# A nanobody on a DUF192 domain: reading an interface swap by swap

Target, a DUF192 domain-containing protein from the Terrabacteria group: MKATNFTRKTVLAQQVRTAFSFAERLVGLICTADFRTGMGLLLVPCSSIHTWFMRYPIDVIFLDRDDRVLKVAHSVPPFRLGPVVRGATKALELPAGVCRATGTEIDDVIEFTFEE

Starting binder, a nanobody of 122 residues: QVQLVESGGGSVQPGESLRLSCQASGRDFDKYTMAWYRQAPGKQRELVARIATSGRAVYGDSAWGRFTISRDNTRNTVYLQMTSLNVEDTAVYYCNGKRWDISSPNPLLDYWGRGTQVTVSS

Predicted structure:
Amino acid sequence: MKATNFTRKTVLAQQVRTAFSFAERLVGLICTADFRTGMGLLLVPCSSIHTWFMRYPIDVIFLDRDDRVLKVAHSVPPFRLGPVVRGATKALELPAGVCRATGTEIDDVIEFTFEE
Amino acid sequence: QVQLVESGGGSVQPGESLRLSCQASGRDFDKYTMAWYRQAPGKQRELVARIATSGRAVYGDSAWGRFTISRDNTRNTVYLQMTSLNVEDTAVYYCNGKRWDISSPNPLLDYWGRGTQVTVSS
């Protein structure tokens, strides 16, 4: 699954994995030693994140049910517990620096597409 | 399962208007984000307009100021009113419906119509 910032006409990730179960959301990136540009993890449902047991910082985009950006958290370090983001139904986790490089801001619209 | 059927395509002259319609079958139309995409010959498919479940609309650069997307949840229909058409608007226009359903093995439900041809020529 590919994620693009439709508003900015930029690519956020070419390969987005989805995590739905509590176990998948909890594990998330913990077992992922190499989280590189082009990768992403989408947590569904999600209104808050944590980075406990993480080995590296990440960027986080909180989305409403219509995939509009509610909050951008840049370079969230390991061992943090984020607040509940009002209205968020999903969180997109990206390598640190991706949101700055793509100019992603609040109210941007994210598009998710399947590759051919 | 959702089926999407487009209508209202045809041939027009530059400066004229068309209204495209997309009829959705199935339940929970009000839970879908609806969109119009288009694909011109030799080009990649592009998002023209998107209407959220709330009714909030977002437009691509090619459509901004000329096209209006709307929806009627009581008739399970989404519309694209196109005005000031030009030759560059010639394409197949596709209706799309998306929904996040966390109870599904594939959480992004993504439905497409077969498309309707719009041709703008002098």

## The site and the starting contacts

Every structure here, and every verdict on binding, is a computed prediction; nothing has been measured at the bench. Residues are numbered sequentially along each chain, not by an antibody scheme.

The target's site combines greasy and charged surface. Strand residues L42, V44, V109 and F112 sit among loop aromatics F6, F20 and F114, while D66 and D67 supply negative charge and R68 and K90 positive charge. The binder meets this surface mainly with CDR2 and CDR3, helped by framework residues: its Y37 hydrogen-bonds to the target's E111, and its D61 forms a salt bridge with the target's K9. In each trial, one or two swaps are made on the current lead, meaning the best design so far. At first, that is the starting binder.

## CDR3's tryptophan and CDR2's arginine

Trial 1 combines Y59→S in CDR2 with W100→V in CDR3. The double variant underperforms the current lead in silico, so neither swap is kept. In the lead, the binder's W100 lies against the target's M1, L42, K90 and F112 and hydrogen-bonds to D67, while Y59 only grazes F6. The variant's modelled placement is too uncertain to read new contacts from. Valine is smaller and cannot hydrogen-bond through its side chain, which may matter here, but the pairing leaves the blame unassigned.

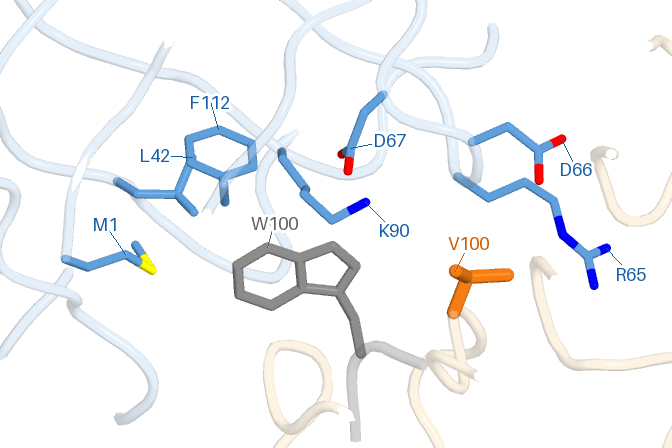
Close-up of W100→V near target residues M1, L42, D67, K90 and F112, with the old side chain in gray, the new one in orange and the target's residues in blue. Throughout, dashed lines are the polar contacts of just the one model drawn; some don't hold up in repeat predictions, and the text doesn't count them.

Trial 2 makes a single swap in CDR2, R50→G. Predicted affinity decreases, and the starting binder remains the current lead. The side chain of R50 hydrogen-bonds to the backbone of the target's D66 and I110 and rests against V109. Glycine has no side chain to do any of this, a likely reason for the loss, although the variant's pose is itself unreliable.

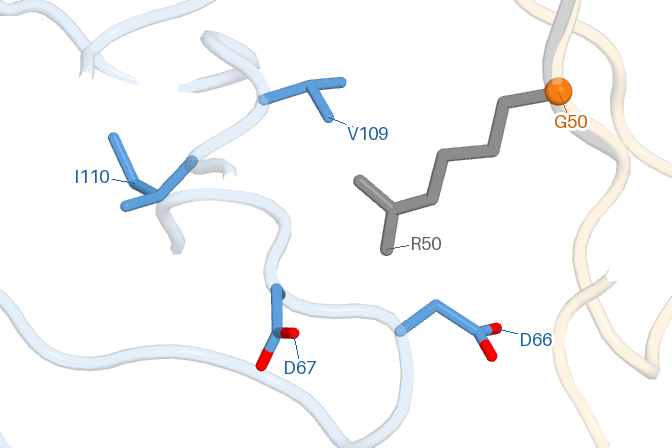
Close-up of R50→G, laid onto the earlier design's pose, with target residues D66, D67, V109 and I110.

## The end of CDR3 and the middle of CDR2

Trial 3 turns to the end of CDR3 with D110→A. The variant performs on a par with the current lead in silico, so D110 stays. This aspartate lies against the target's F114, and the alanine makes no lasting contact. Elsewhere, the binder's K98 gains a salt bridge with the target's E111, and N106 now meets F114, while I102 loses P45. These gains may offset the losses, though the contacts cannot prove it.

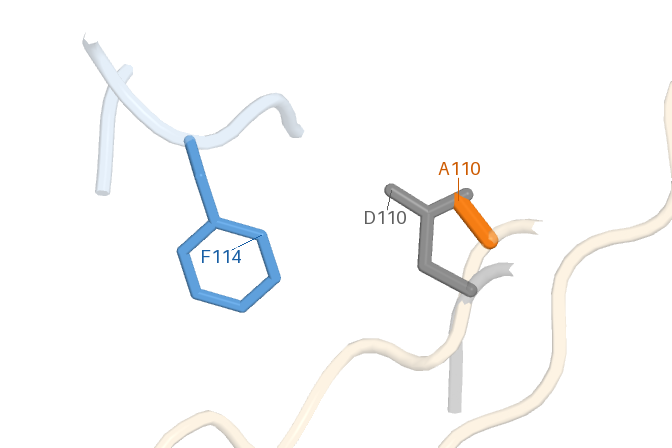
Close-up of D110→A beside target residue F114.

Trial 4 pairs A52→N in CDR2 with P107→W in CDR3. Together they underperform the current lead in silico and are dropped. A52 sits against the target's D66, and P107 against F20. Neither new side chain has a dependable modelled position. Both are larger than the residues they replace, so crowding is a plausible cause, but the trial cannot say at which position.

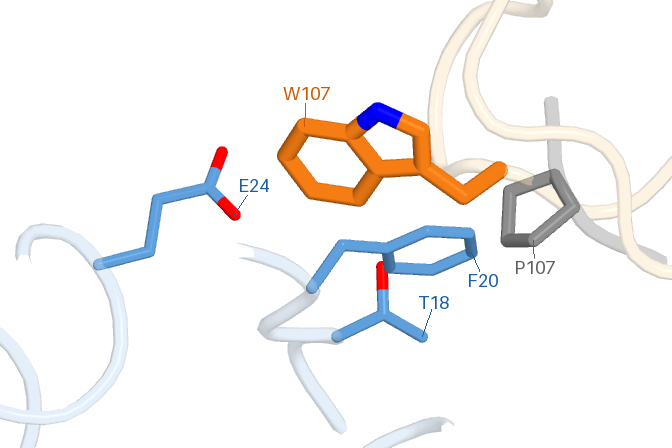
Close-up of P107→W with target residues T18, F20 and E24.

Trial 5 tests S54→H in CDR2. Predicted affinity holds level, and the current lead is unchanged. S54 makes only light contact with the target's R65 and D66, whereas H54 hydrogen-bonds to D66. The extra polar contact brings no predicted advantage, a reminder that one more hydrogen bond in a model need not mean a better design.

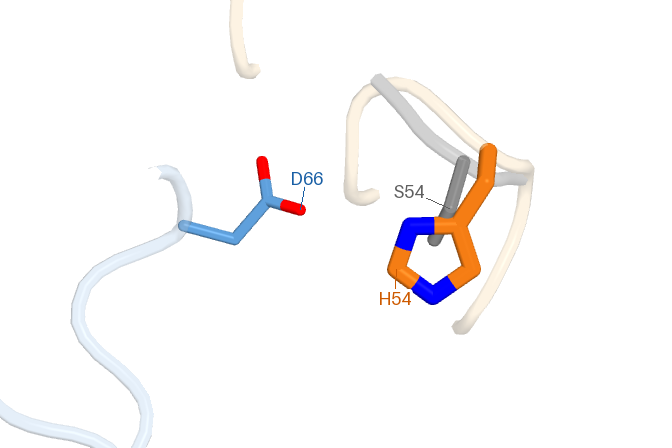
Close-up of S54→H beside target residue D66.

## CDR3 at positions 102 and 107

Trial 6 replaces a CDR3 isoleucine with proline, I102→P. It outperforms the current lead in silico and becomes the new lead, so P102 is carried forward. I102 touches the target's V44 and P45; P102 keeps only P45. Meanwhile, the binder's W100 gains contact with F20. The local change is a loss of contact, so the listed contacts do not fully explain the improvement. The new W100 contact may contribute.

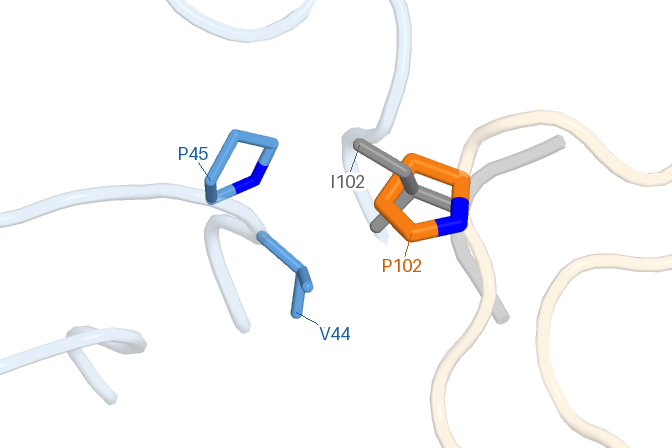
Close-up of I102→P with target residues V44 and P45.

Trial 7, built on the P102 design, makes the swap P107→K. Predicted affinity decreases, and proline stays at 107. In the lead, P107 lies against the target's F20; the lysine's position cannot be modelled with any assurance. Lysine, like the tryptophan of trial 4, is bulkier than proline, so limited room at this spot would fit both results. That remains an inference, especially as the tryptophan came with a second swap.

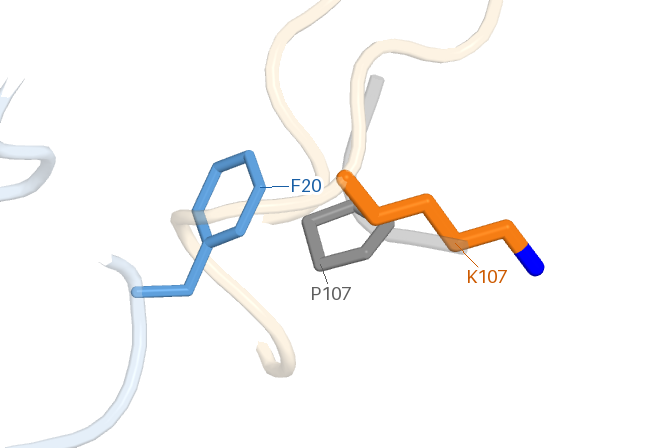
Close-up of P107→K, laid onto the earlier design's pose, with target residue F20.

## Positions 50 and 33, around D66

Trial 8 returns to CDR2 with R50→K. The variant underperforms the current lead in silico, and R50 is retained. Yet K50 looks well connected: it still hydrogen-bonds to the backbone of the target's D66 and I110, adds a salt bridge with D67 and lies against V109. The binder's T33 even gains a hydrogen bond to D66. These contacts do not explain the drop. Keeping the positive charge is evidently not enough to match arginine in the predictions.

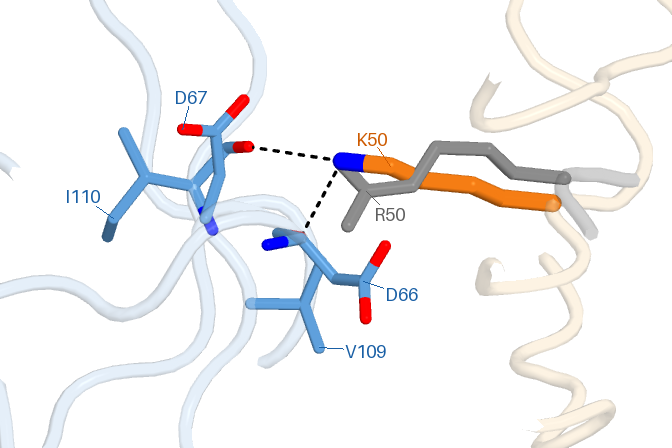
Close-up of R50→K with target residues D66, D67, V109 and I110.

Trial 9 moves to CDR1 with T33→I. Predicted affinity increases, and I33 joins P102 in the new current lead. T33 has only slight contact with the target's D66, while I33 rests firmly against it. Isoleucine is larger and more greasy than threonine, which probably helps it fill space here, even beside an acidic residue. Around it, the binder's T53 also settles against D66, R50 touches V109 and W100 hydrogen-bonds to D67, although R50 gives up its bond to the backbone of I110.

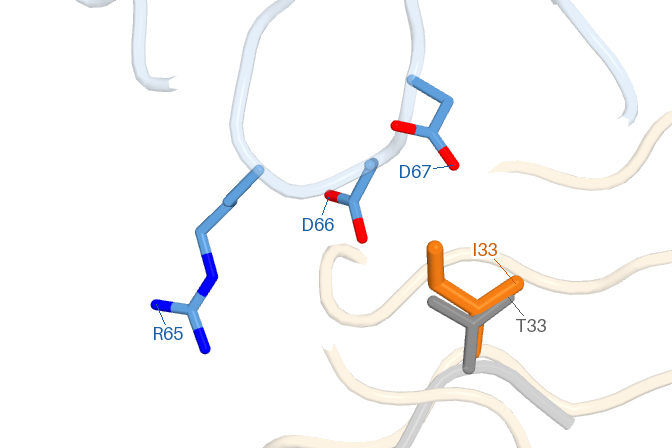
Close-up of T33→I with target residues R65, D66 and D67.

## The middle of CDR3 and the CDR1 edge

Trial 10 changes two neighbours in CDR3, S104→T/P105→R. The pair outperforms the current lead in silico, and both swaps are carried forward with P102 and I33. Neither original residue has a lasting contact with the target. Afterwards, R105 lies along the target's F20, which T104 just brushes, and the binder's framework R45 forms a salt bridge with E116. Arginine's longer side chain plausibly reaches surface that proline does not, but the two swaps are not separated.

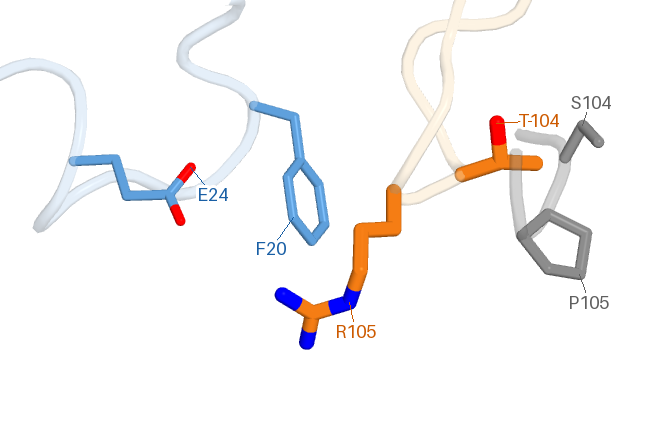
Close-up of S104→T/P105→R, with the old binder laid onto the new pose, near target residues F20 and E24.

Trial 11 tries K31→Y in CDR1. In silico, it neither outperforms nor underperforms the current lead, so K31 stays. Both the lysine and the tyrosine merely skim the target's R65. Elsewhere, the binder's T53 gains a hydrogen bond to R65, and R56 gains contact with R68. A position this lightly engaged probably has little influence, whichever side chain it carries.

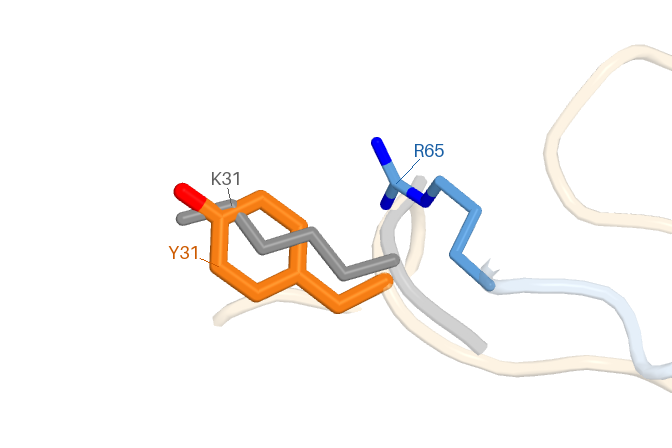
Close-up of K31→Y beside target residue R65.

## Position 100 and the CDR2 tip

Trial 12 combines two CDR3 swaps, W100→E/L108→V. Predicted affinity decreases sharply, and neither is kept. In this lead, W100 touches the target's L42, V44, D67, K90 and F112 and hydrogen-bonds to D67, while L108 lies against F114. The variant has no reliable pose. Glutamate gives up the broad aromatic surface and puts negative charge where D67 already has some, a likely handicap. L108→V could also contribute.

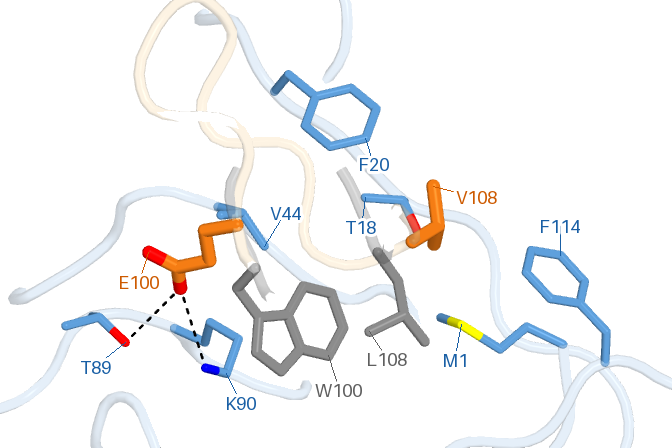
Close-up of W100→E/L108→V with target residues M1, V44, K90 and F114 among those drawn.

Trial 13 joins S54→D in CDR2 to S103→E in CDR3. The double variant matches the current lead in silico, and both serines stay. D54 forms a salt bridge with the target's R68 but also sits near D66, which has the same negative charge. E103 only brushes F20, and the bridge between the binder's R45 and the target's E116 disappears. Attraction and repulsion at position 54 may roughly cancel.

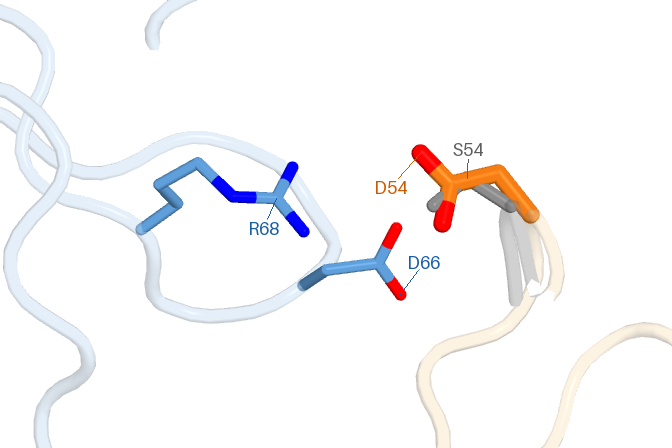
Close-up of S54→D between target residues D66 and R68.

Trial 14 tests position 100 alone, with W100→S. It underperforms the current lead in silico by a wide margin, and the tryptophan stays. S100 touches only the target's R65, in place of the whole set of contacts around L42, V44, D67, K90 and F112. The binder's R45 also loses E116, and P107 loses T18. Serine is small and polar, so it cannot replace the tryptophan's large aromatic surface. This time, no second swap shares the blame.

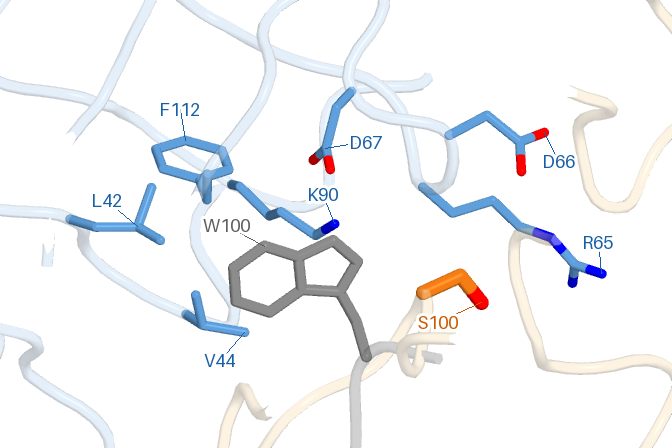
Close-up of W100→S with target residues L42, V44, R65, D67, K90 and F112.

## Position 50 again, and CDR3 from 100 to 110

Trial 15 repeats R50→K, now on the improved lead. Predicted affinity decreases again, and R50 remains. Here the arginine hydrogen-bonds to the backbone of the target's D66 and touches V109. K50 keeps V109 but bonds to the backbone of I110 instead, and the binder's R45 loses its salt bridge with E116. Losing the link to D66 and that bridge may account for the drop.

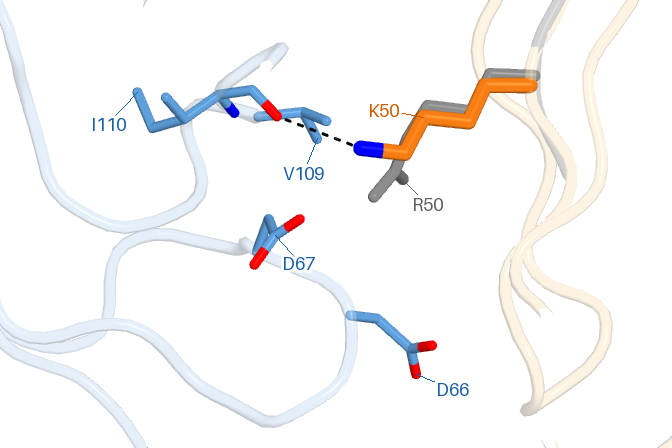
Close-up of R50→K in the later lead, with target residues D66, D67, V109 and I110.

Trial 16 takes one of the carried swaps further, with T104→G. The variant underperforms the current lead in silico, so T104 is kept. Both residues graze the target's F20. The binder's R50 even gains a salt bridge with D67, and P107 gains contact with F20. The contacts therefore leave the result unexplained.

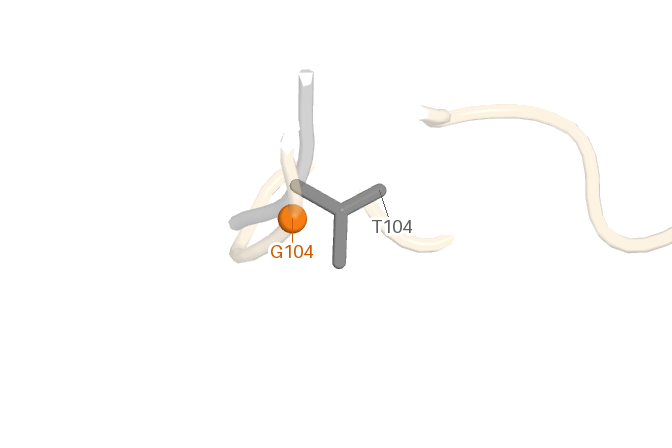
Close-up of T104→G, where no target residue is close enough to be drawn.

Trial 17 makes two more CDR3 swaps, W100→R/R105→Y. Predicted affinity falls heavily, and the current lead stands. The lead's W100 has its broad set of contacts, and its R105 lies along the target's F20; neither replacement has a trustworthy position. Arginine brings charge but no aromatic ring to position 100, a plausible reason, though the effect of Y105 cannot be separated.

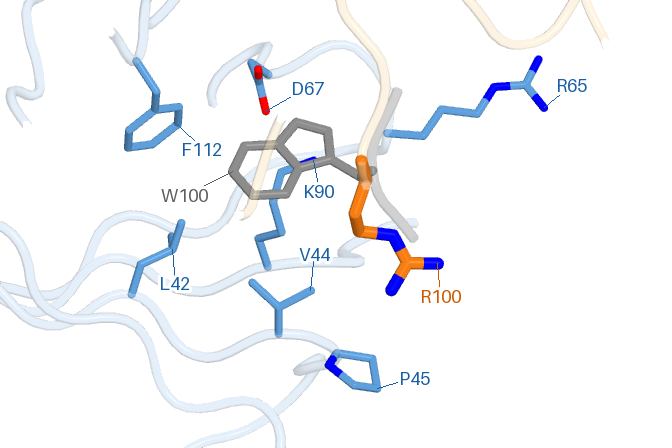
Close-up of W100→R with target residues L42, V44, D67, K90 and F112 among those drawn.

Trial 18 pairs S54→N in CDR2 with D110→F in CDR3. The pair underperforms the current lead in silico, and both original residues stay. N54 touches the target's D66 as lightly as S54 does. F110 meets T113 as well as F114, so it gains contact while the design loses ground. The contacts do not explain this, and the two swaps remain entangled.

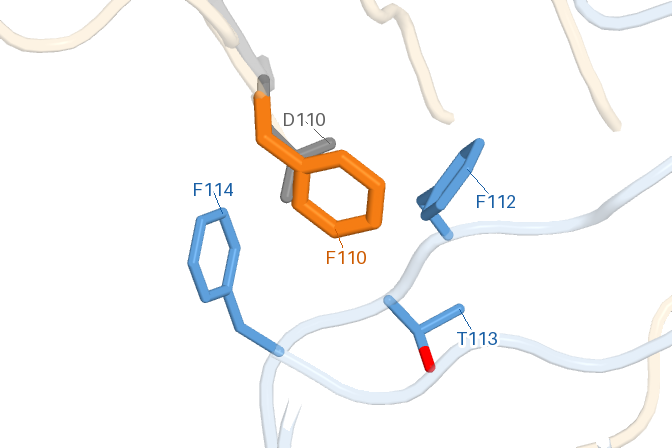
Close-up of D110→F with target residues F112, T113 and F114.

## The final interface

The overall best design is the lead from trial 10, which carries T33→I, I102→P, S104→T and P105→R. It outperforms the starting binder in silico by a wide margin, though its modelled interface earns only moderate confidence.

Final binder: QVQLVESGGGSVQPGESLRLSCQASGRDFDKYIMAWYRQAPGKQRELVARIATSGRAVYGDSAWGRFTISRDNTRNTVYLQMTSLNVEDTAVYYCNGKRWDPSTRNPLLDYWGRGTQVTVSS

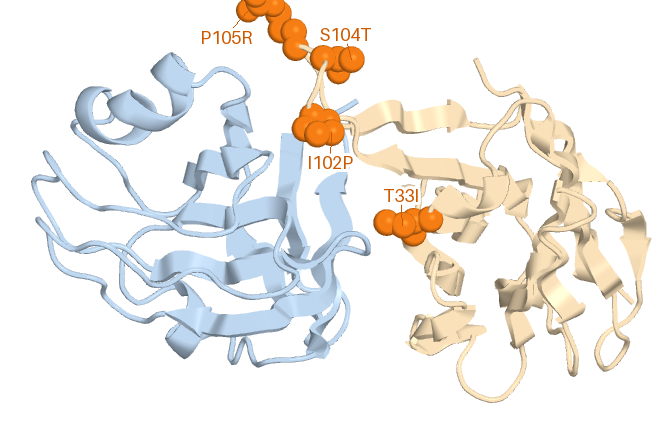
The whole final complex, with the target in pale blue, the binder in pale orange and the side chains that differ from the start as orange spheres.

## What this target wants from a binder

The predictions most clearly favor a large aromatic side chain at binder position 100, spread over the target's L42, V44, K90 and F112 and hydrogen-bonded to D67. Serine alone costs a great deal there; valine, glutamate and arginine also do worse, though each arrives with another swap. Small or charged replacements are best avoided.

At position 50, the predictions favor arginine, near D66 and V109. Glycine and lysine each fall short on their own, so positive charge by itself does not suffice. At position 33, a greasy isoleucine against D66 is preferred to threonine.

In CDR3, proline is favored at 102 over isoleucine, for reasons the contacts leave open. Proline also looks best at 107, where lysine does worse alone and tryptophan does worse in a pair. Threonine at 104 and arginine at 105, the latter against F20, help as a pair; glycine at 104 is a step back, while the separate value of R105 is unknown.

Other positions seem more forgiving. Tyrosine at 31, histidine at 54 and alanine at 110 change little, so these are poor places to expect large predicted gains. Phenylalanine at 110 is still a doubtful choice, since its only trial, shared with S54→N, goes badly. The broader lesson is to protect the central tryptophan and arginine first, and not to judge a swap by its number of new contacts: several variants here gain contacts without any predicted benefit.